# Antibody variants against a DjlA domain protein

The starting design is an antibody Fv that sits on a mostly helical surface of a Bacteroidales co-chaperone DjlA N-terminal domain-containing protein. All structures and binding outcomes here come from computation, not measurement.

Target: MLKRDFIMVQIEELGKVLAQLFDIRHDSNDGKSASLIDTLYTSLKIDKHQALTMDLETLRIKLDQGDHAGLQRMELIAKTMLEESFHNSIEARALLTKAKDILTYIQKSDQTFSLERVELIDFISNLLKD

Starting design: VH: QVQLVQSGAEVKKPGSSVKVSCKASGGTLSSLFIHWVRQAPGQGLEYLGYILDAFDETNYNEKFKGRVTITADKSTSTAYMELSSLRSEDTAVYYCARLGFSGYFSIQSYWGQGTMVTVSS VL: DVVMTQSPLSLPVTLGQPASISCRSSQSLEIFYGIYGLYWFQQRPGQSPRRLIYKASNRSSGVPDRFSGSGSGTDFTLKISRVEAEDVGVYYCMQVAHFPLTFGQGTKLEIK

Predicted complex (target, then binder):
């Protein structure tokens, strides 16, 4: 009850931030994309370097935050990495590779099938082929 | 801009089979995630199933299980839908599509032009 | 299978006036905490469908802001604030919360 309400508020808030990040993908780059990305990592209580370098099981445990929503927060991280890859050409392959690995881990760990997640894995795979 | 280009219209007799192709072109594609949907004349949309070739994964609407087979050829970036034991009720336009579920990332819906399959004696 | 019921099935509208299309599902479409697997497609005469709204309320890229979606649980609505001539066609809701994917019957929008 209270746990579900907190997760719903967090997911809704971060979903709005992701939607803003999506809205500026097609615009000229400015500082707004970096600020939105930083907001996402800050809210998830993890920094970008940790997210890129942790093995997936350790990342899941860190993102569980005591409420067992680690897989859901991993999905938000993966989506954040995907959106950042369009604004950060230097790190784009590392971001895309980690995002794909995260989504694949969730797909194998989550007993609920998600067509959106399957689609994202496919989309990222195509981006990585150049 | 990715395009999905389907094979041409077909006229078939009851009891036969049809195989519709769907070639992905434009842009760089390493895998296929293709859905198949049909539309009988003057009717709504009906879902058949999908293939994701990156994971060798197919899933079929139980209504068509046993009659539908969805496959892909990675070397030609082409998906196929085969429907067997055709009946007059199978007369429809058959679409292949990428449905675009993850709108947060500007993944657009891409549909083929449709393939009219007519089943008549 | 999840049954998707649209109303109305035929919707004649005067140019410049609003239009509203209802979609009801036989089961909840919640896929995650307040997120619903409900999509709206537009099929113009002689064309393939195109996605308008994803996850109940999010407008697809390139779709005019006169289109909006709302709803939760089993009840969803597509609104067009001011109908234009190019909006003629059939509108479908589709659910992705349950396999197989299922569509509403379609709503034919016409200019009267």
């Amino acid at each position: 009850m209270l746990k579900r309400d907190f997760i719903m508020v967090q997911i809704e808030e971060l979903g709005k931030v992701l939607a803003q990040l999506f809205d500026i993908r097609h615009d000229s780059n400015d500082g707004k994309s970096a600020s939105l990305i930083d907001t996402l990592y800050t809210s998830l209580k993890i920094d970008k370097h940790q997210a890129l370098t942790m093995d997936l099981e350790t990342l899941r445990i860190k993102l569980d935050q005591g409420d067992h929503a680690g897989l859901q927060r991993m999905e938000l991280i993966a989506k954040t990495m995907l959106e950042e890859s369009f604004h950060n050409s230097i790190e784009a392959r590392a971001l895309l590779t980690k995002a794909k690995d995260i989504l694949t881990y969730i797909q194998k760990s989550d007993q609920t099938f998600s067509l959106e997640r399957v689609e994202l894995i496919d989309f990222i795979s195509n981006l990585l082929k150049d | 801009q990715v395009q999905l280009v389907q094979s041409g219209a077909e006229v078939k007799k009851p009891g036969s089979s049809v195989k519709v192709s769907c070639k992905a072109s434009g842009g760089t594609l390493s895998s296929l995630f293709i859905h198949w949907v049909r539309q009988a004349p003057g009717q709504g949309l009906e879902y058949l199933g999908y293939i994701l070739d990156a994971f060798d994964e197919t899933n079929y609407n139980e209504k068509f299980k046993g009659r539908v087979t969805i496959t892909a050829d990675k070397s030609t970036s082409t998906a196929y839908m085969e429907l067997s034991s055709l009946r007059s009720e199978d007369t429809a336009v058959y679409y292949c599509a990428r449905l675009g579920f993850s709108g947060y990332f500007s993944i657009q819906s891409y549909w083929g032009q449709g393939t009219m399959v007519t089943v008549s004696s | 299978d999840v049954v998707m019921t649209q109303s109305p099935l035929s919707l004649p509208v005067t140019l410049g006036q609003p239009a509203s299309i209802s979609c009801r599902s036989s089961q909840s479409l919640e896929i995650f905490y307040g997120i619903y697997g409900l999509y709206w497609f537009q099929q113009r005469p002689g064309q393939s469908p195109r996605r308008l709204i994803y996850k109940a309320s999010n407008r697809s890229s390139g779709v005019p802001d006169r289109f909006s979606g709302s709803g939760s649980g089993t009840d969803f609505t597509l609104k067009i604030s001011r109908v234009e001539a190019e909006d003629v066609g059939v509108y479908y809701c589709m659910q992705v919360a349950h396999f197989p994917l299922t569509f509403g019957q379609g709503t034919k929008l016409e200019i009267k």

Numbering is sequential along each chain. The heavy-chain loops chiefly cover target F113 to K129, including the acidic E119 and D122, while light-chain CDR-L1 reaches the target's N-terminal region. Each design mutates the best one so far, called the template.

## 1. Heavy-chain G100P/light-chain L101K

Problem: Is G100P/L101K good or bad for binding?

Solution: Very bad, by prediction. In the template, the heavy-chain G100 backbone hydrogen-bonds to target E119, and light-chain L101 rests against target L115. The variant cannot be placed reliably. Proline removes a backbone NH and lysine brings charge to a hydrophobic contact, so either could be responsible.

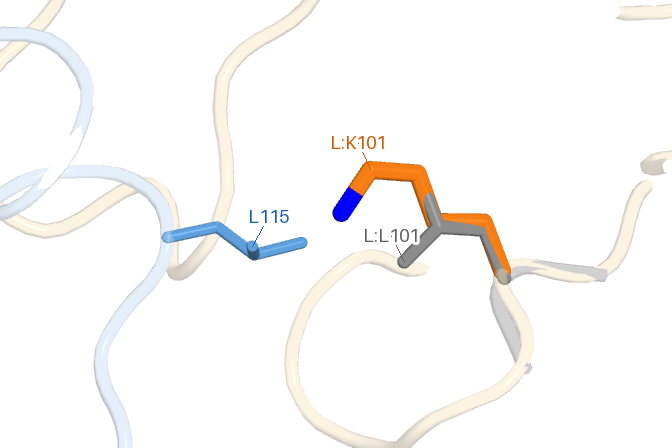
Light-chain L101K overlaid on the template's pose near target L115, with the old side chain gray, the new orange and target residues blue. The close-ups each come from a single predicted structure, whose polar contacts are dashed; the text counts only contacts that most of the models share.

## 2. Light-chain Y33W

Problem: How does Y33W rate as a modification?

Solution: Most likely neutral in the model, so the template stays. Tryptophan keeps tyrosine's contacts with target R4, I7 and M8 and adds I11 and Q72, without evident benefit.

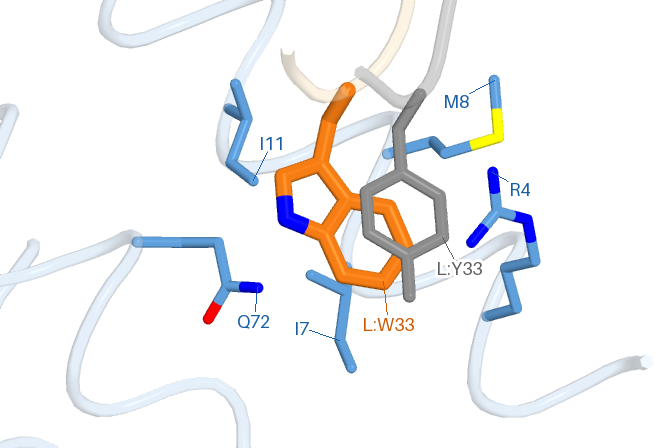
Light-chain Y33W with target R4, I7, M8, I11 and Q72.

## 3. Heavy-chain L32V

Problem: Does L32V compromise recognition of the target?

Solution: No, predicted recognition is about the same, and the template stays. Leucine only grazes target D122, and valine makes no lasting contact. Although the pose shifts, this side chain appears to contribute little.

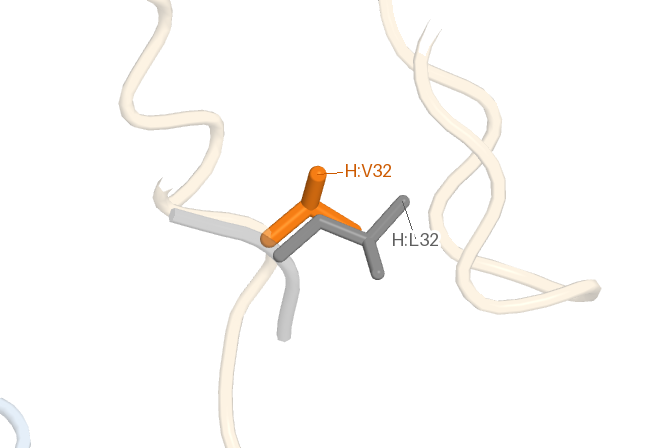
Heavy-chain L32V, with the template overlaid on the new pose and no target residue close enough to draw.

## 4. Heavy-chain F105S/light-chain Y33P

Problem: Does F105S/Y33P do anything to binding at all?

Solution: Yes, it greatly strengthens predicted binding and becomes the template. Serine gives up phenylalanine's contacts with target K79, L82, E83 and L120, while neighbouring heavy-chain Y104 gains target R25, L82 and a hydrogen bond to E83. The light-chain proline meets target I11 and E12 instead of R4, I7 and M8. Removing the phenyl ring may make room for heavy-chain Y104, but neither mutation can be credited alone.

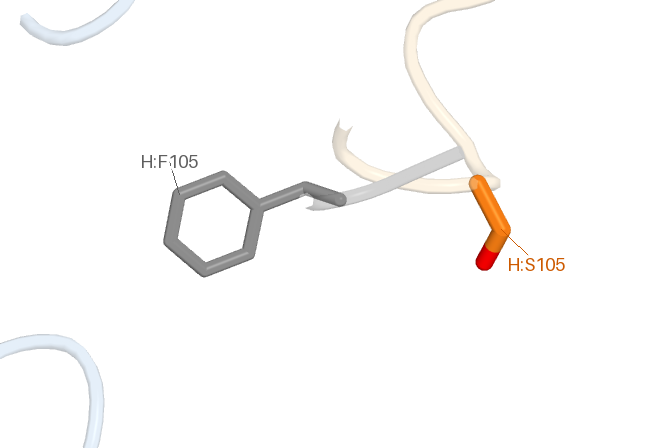
Heavy-chain F105S, with the previous template overlaid on the new pose and no target residue close enough to draw.

## 5. Heavy-chain F33M

Problem: Good or bad for binding: F33M?

Solution: Bad, the model says. Phenylalanine lies against target V118 and E119; methionine keeps V118 but trades E119 for L115. The flexible chain may fit this stretch of helix less snugly.

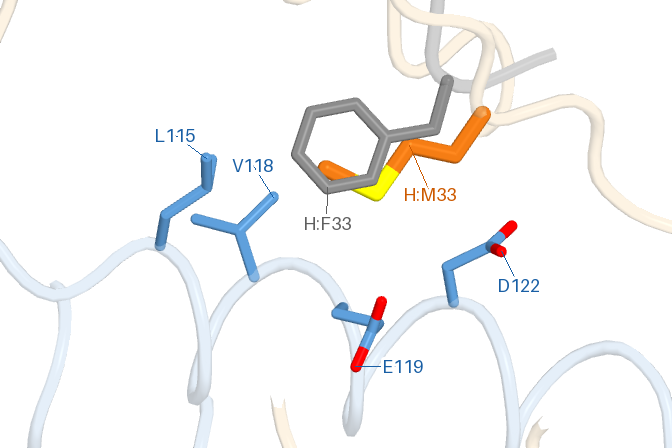
Heavy-chain F33M with target L115, V118, E119 and D122.

## 6. Heavy-chain S102L

Problem: How should S102L be rated for binding?

Solution: Very harmful, according to the prediction. Leucine retains contact with target E116 and L120 and the backbone hydrogen bond to E119, but lacks the hydroxyl for serine's second bond to E119. Heavy-chain Y104 also loses target L82 and E83, suggesting that the bulk disturbs the loop.

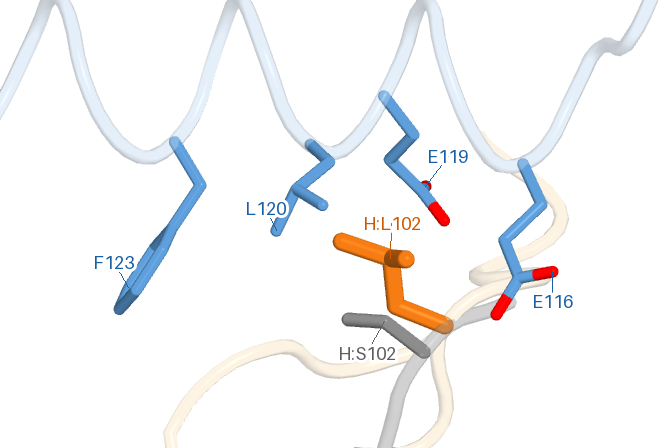
Heavy-chain S102L with target E116, E119, L120 and F123.

## 7. Heavy-chain Y50F

Problem: Is recognition compromised by Y50F?

Solution: No, computed recognition is essentially unaffected, and tyrosine stays. The ring keeps target L115 and adds F113, so the hydroxyl seems dispensable. The salt bridge from heavy-chain R98 to target D122 disappears, and the contacts do not explain why that costs so little.

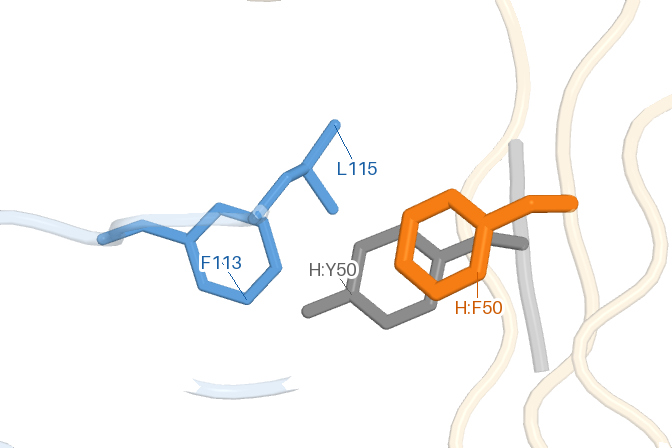
Heavy-chain Y50F with target F113 and L115.

## 8. Heavy-chain F33L

Problem: Does F33L have any effect on binding?

Solution: Yes, it strengthens modelled binding and is carried forward. Leucine keeps target V118 and E119 and adds both packing and a backbone hydrogen bond to D122. Nearby, heavy-chain S31 gains a backbone hydrogen bond to target N126. A compact, branched side chain may let CDR-H1 settle closer than phenylalanine or methionine allows.

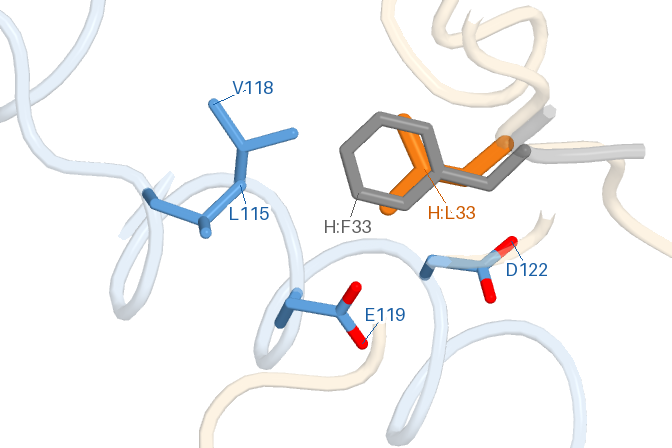
Heavy-chain F33L with target L115, V118, E119 and D122.

## 9. Heavy-chain L52I/R98K

Problem: Is L52I/R98K good for binding, or bad?

Solution: Bad, with a large predicted loss. Isoleucine holds target V118 and D122 but loses I121. Lysine preserves the salt bridge to target D122, though heavy-chain L33 loses its backbone bond there. Shape probably matters beyond charge and hydrophobicity, but the two effects cannot be separated.

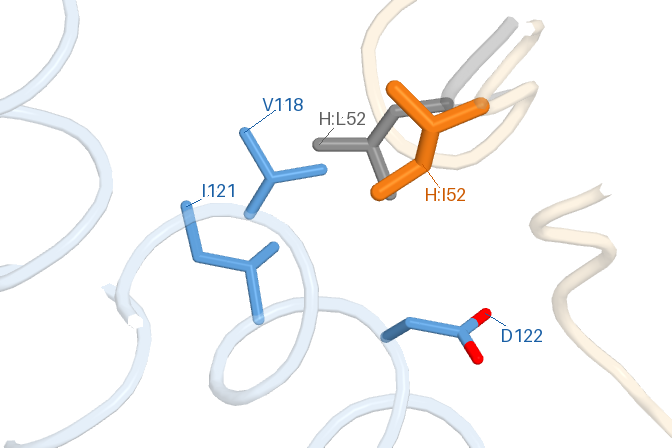
Heavy-chain L52I with target V118, I121 and D122.

## 10. Heavy-chain L52A/F55I

Problem: How does L52A/F55I rate?

Solution: Most likely harmful, as modelled. Leucine spans target V118, I121 and D122, whereas alanine only brushes V118. Heavy-chain residue 55 moves from target T104, Q107 and K108 to V118 and I121, perhaps only partly filling the vacated space.

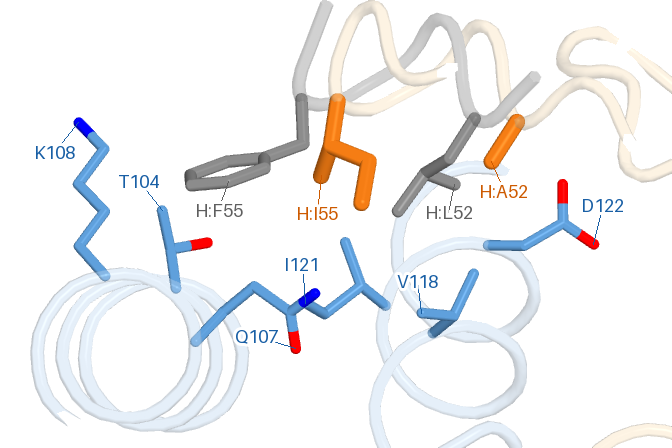
Heavy-chain L52A/F55I with target T104, Q107, K108, V118, I121 and D122.

## 11. Heavy-chain Y104R/light-chain F99V

Problem: Does Y104R/F99V compromise recognition?

Solution: Yes, predicted recognition suffers severely. Tyrosine contacts target F22, R25, L82, L120 and F123; arginine keeps only F22 and forms a salt bridge with E83. The smaller light-chain valine still touches target F113. The new charge pair may not repay the lost aromatic packing, though either mutation could contribute.

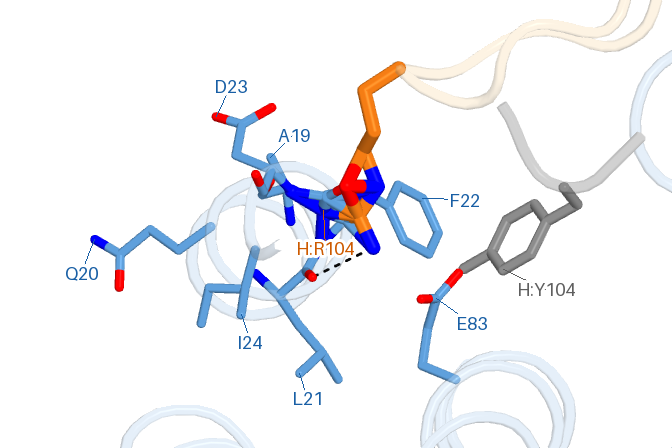
Heavy-chain Y104R near target F22 and E83, with the template overlaid on the new pose.

## 12. Heavy-chain L33I/S102K

Problem: Does L33I/S102K change binding at all?

Solution: Yes, it sharply weakens expected binding. In the template, leucine engages target V118, E119 and D122, while the serine now has no stable contact. The variant yields no trustworthy pose, so its contacts cannot explain the loss.

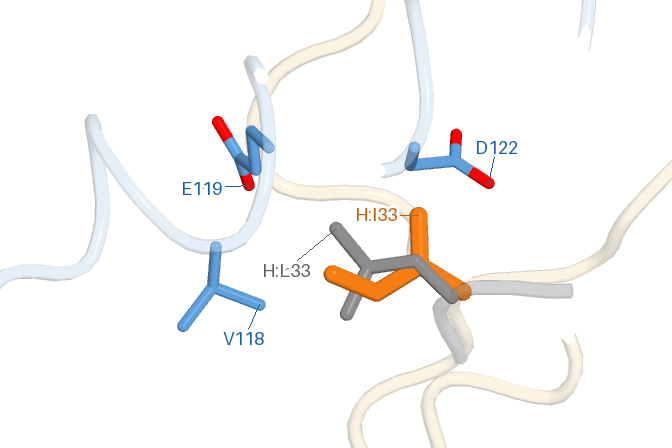
Heavy-chain L33I with target V118, E119 and D122.

## 13. Heavy-chain Y50V

Problem: Good or bad for binding: Y50V?

Solution: Very bad, in the model. Tyrosine covers target F113 and V118, but valine scarcely reaches L115. The pose shifts, and CDR-H1 loses backbone bonds to target D122 and N126. Since phenylalanine is tolerated here, the ring is probably what matters.

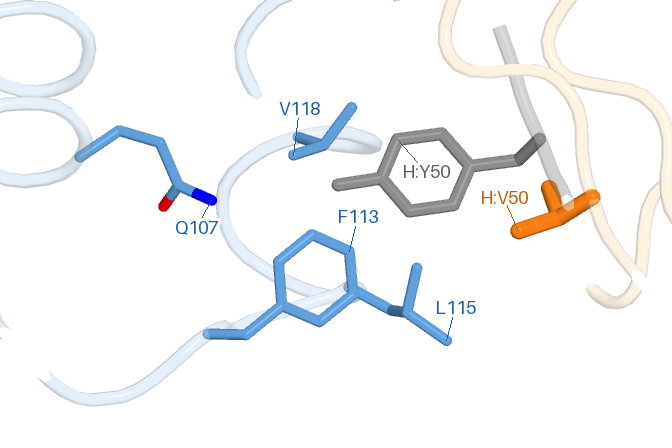
Heavy-chain Y50V with target Q107, F113, L115 and V118.

## 14. Heavy-chain F101V/G103F

Problem: What rating does F101V/G103F earn?

Solution: Neutral, by prediction, leaving the template unchanged. Valine keeps target E119, drops L115 and E116, and adds F123. Where glycine skims target F22 and R25, the new phenylalanine reaches L18, A19, K79, E116 and L120. Gains and losses may cancel.

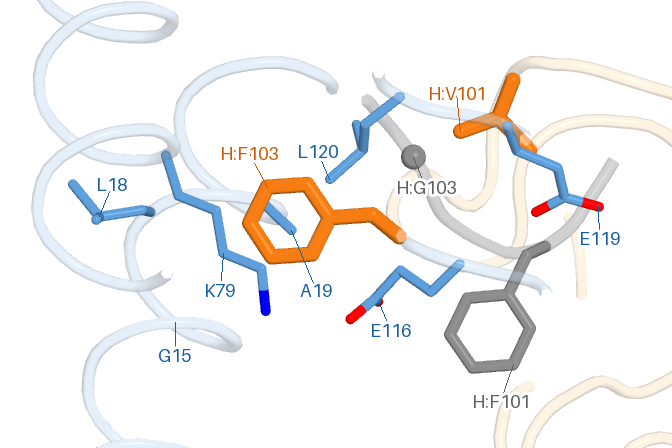
Heavy-chain F101V/G103F near target L18, A19, K79, E116, E119 and L120, with the template overlaid on the new pose.

## 15. Heavy-chain S30Y

Problem: Does S30Y impair recognition of the target?

Solution: No, modelled recognition holds steady, and serine stays. Tyrosine loses two hydrogen bonds, to target S125 and N126, but keeps the backbone bond to N126 and contact with K129. New packing against target D130 may compensate.

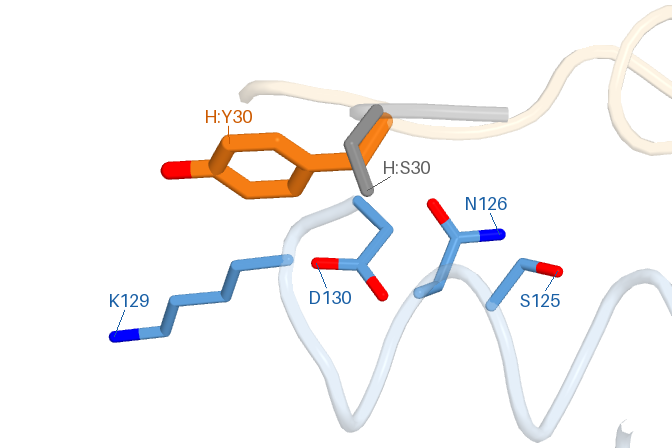
Heavy-chain S30Y with target S125, N126, K129 and D130.

## 16. Heavy-chain F55I

Problem: Does F55I alone do anything to binding?

Solution: Yes, it strengthens predicted binding and joins the template. Isoleucine keeps target T104 and Q107 and exchanges K108 for I121, plausibly a better hydrophobic match. This points to heavy-chain L52A as the likely liability in design 10.

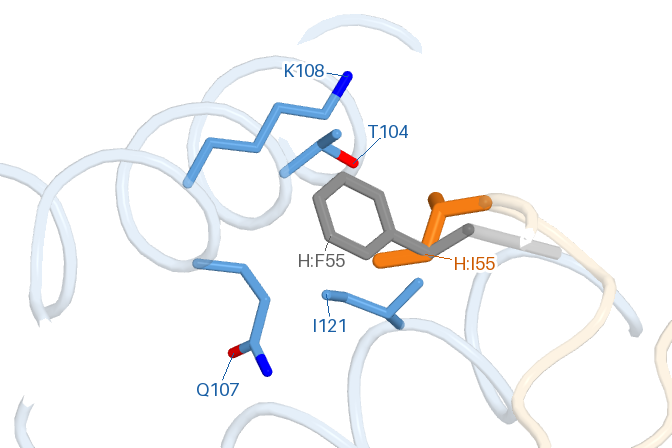
Heavy-chain F55I with target T104, Q107, K108 and I121.

## What the target wants

Design 16 is the best overall, predicted to bind far better than the start. It carries heavy-chain F33L/F55I/F105S and light-chain Y33P.

Final design: VH: QVQLVQSGAEVKKPGSSVKVSCKASGGTLSSLLIHWVRQAPGQGLEYLGYILDAIDETNYNEKFKGRVTITADKSTSTAYMELSSLRSEDTAVYYCARLGFSGYSSIQSYWGQGTMVTVSS VL: DVVMTQSPLSLPVTLGQPASISCRSSQSLEIFPGIYGLYWFQQRPGQSPRRLIYKASNRSSGVPDRFSGSGSGTDFTLKISRVEAEDVGVYYCMQVAHFPLTFGQGTKLEIK

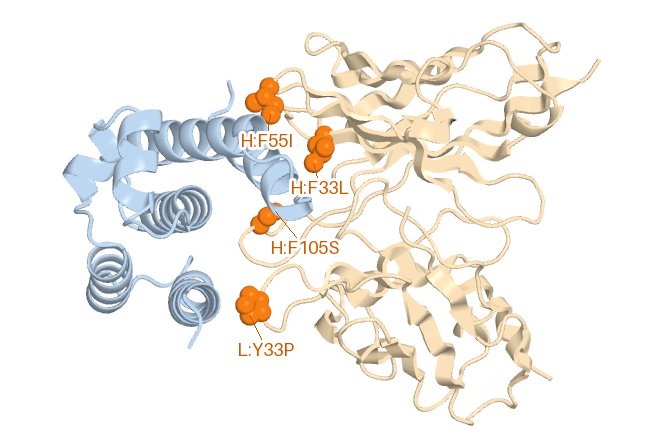
The final complex, with the target pale blue, the binder pale orange and side chains that differ from the start as orange spheres.

The predictions favor fitted hydrophobic side chains around target F113, V118 and I121: leucines at heavy-chain 33 and 52, isoleucine at 55 and an aromatic ring at 50. Polar contacts accompany them, from CDR-H1 and heavy-chain R98 to target D122, and from the CDR-H3 backbone to target E119. The favored designs also keep heavy-chain Y104 against target F22 and pair heavy-chain S105 with light-chain P33.

They disfavor methionine at heavy-chain 33, small residues at 50 and probably 52, and bulk at 102. Proline at heavy-chain 100 and positive charge at heavy-chain 104 or light-chain 101 are suspect, though seen only in paired mutations. Larger rings at heavy-chain 30 or light-chain 33 bring no predicted gain.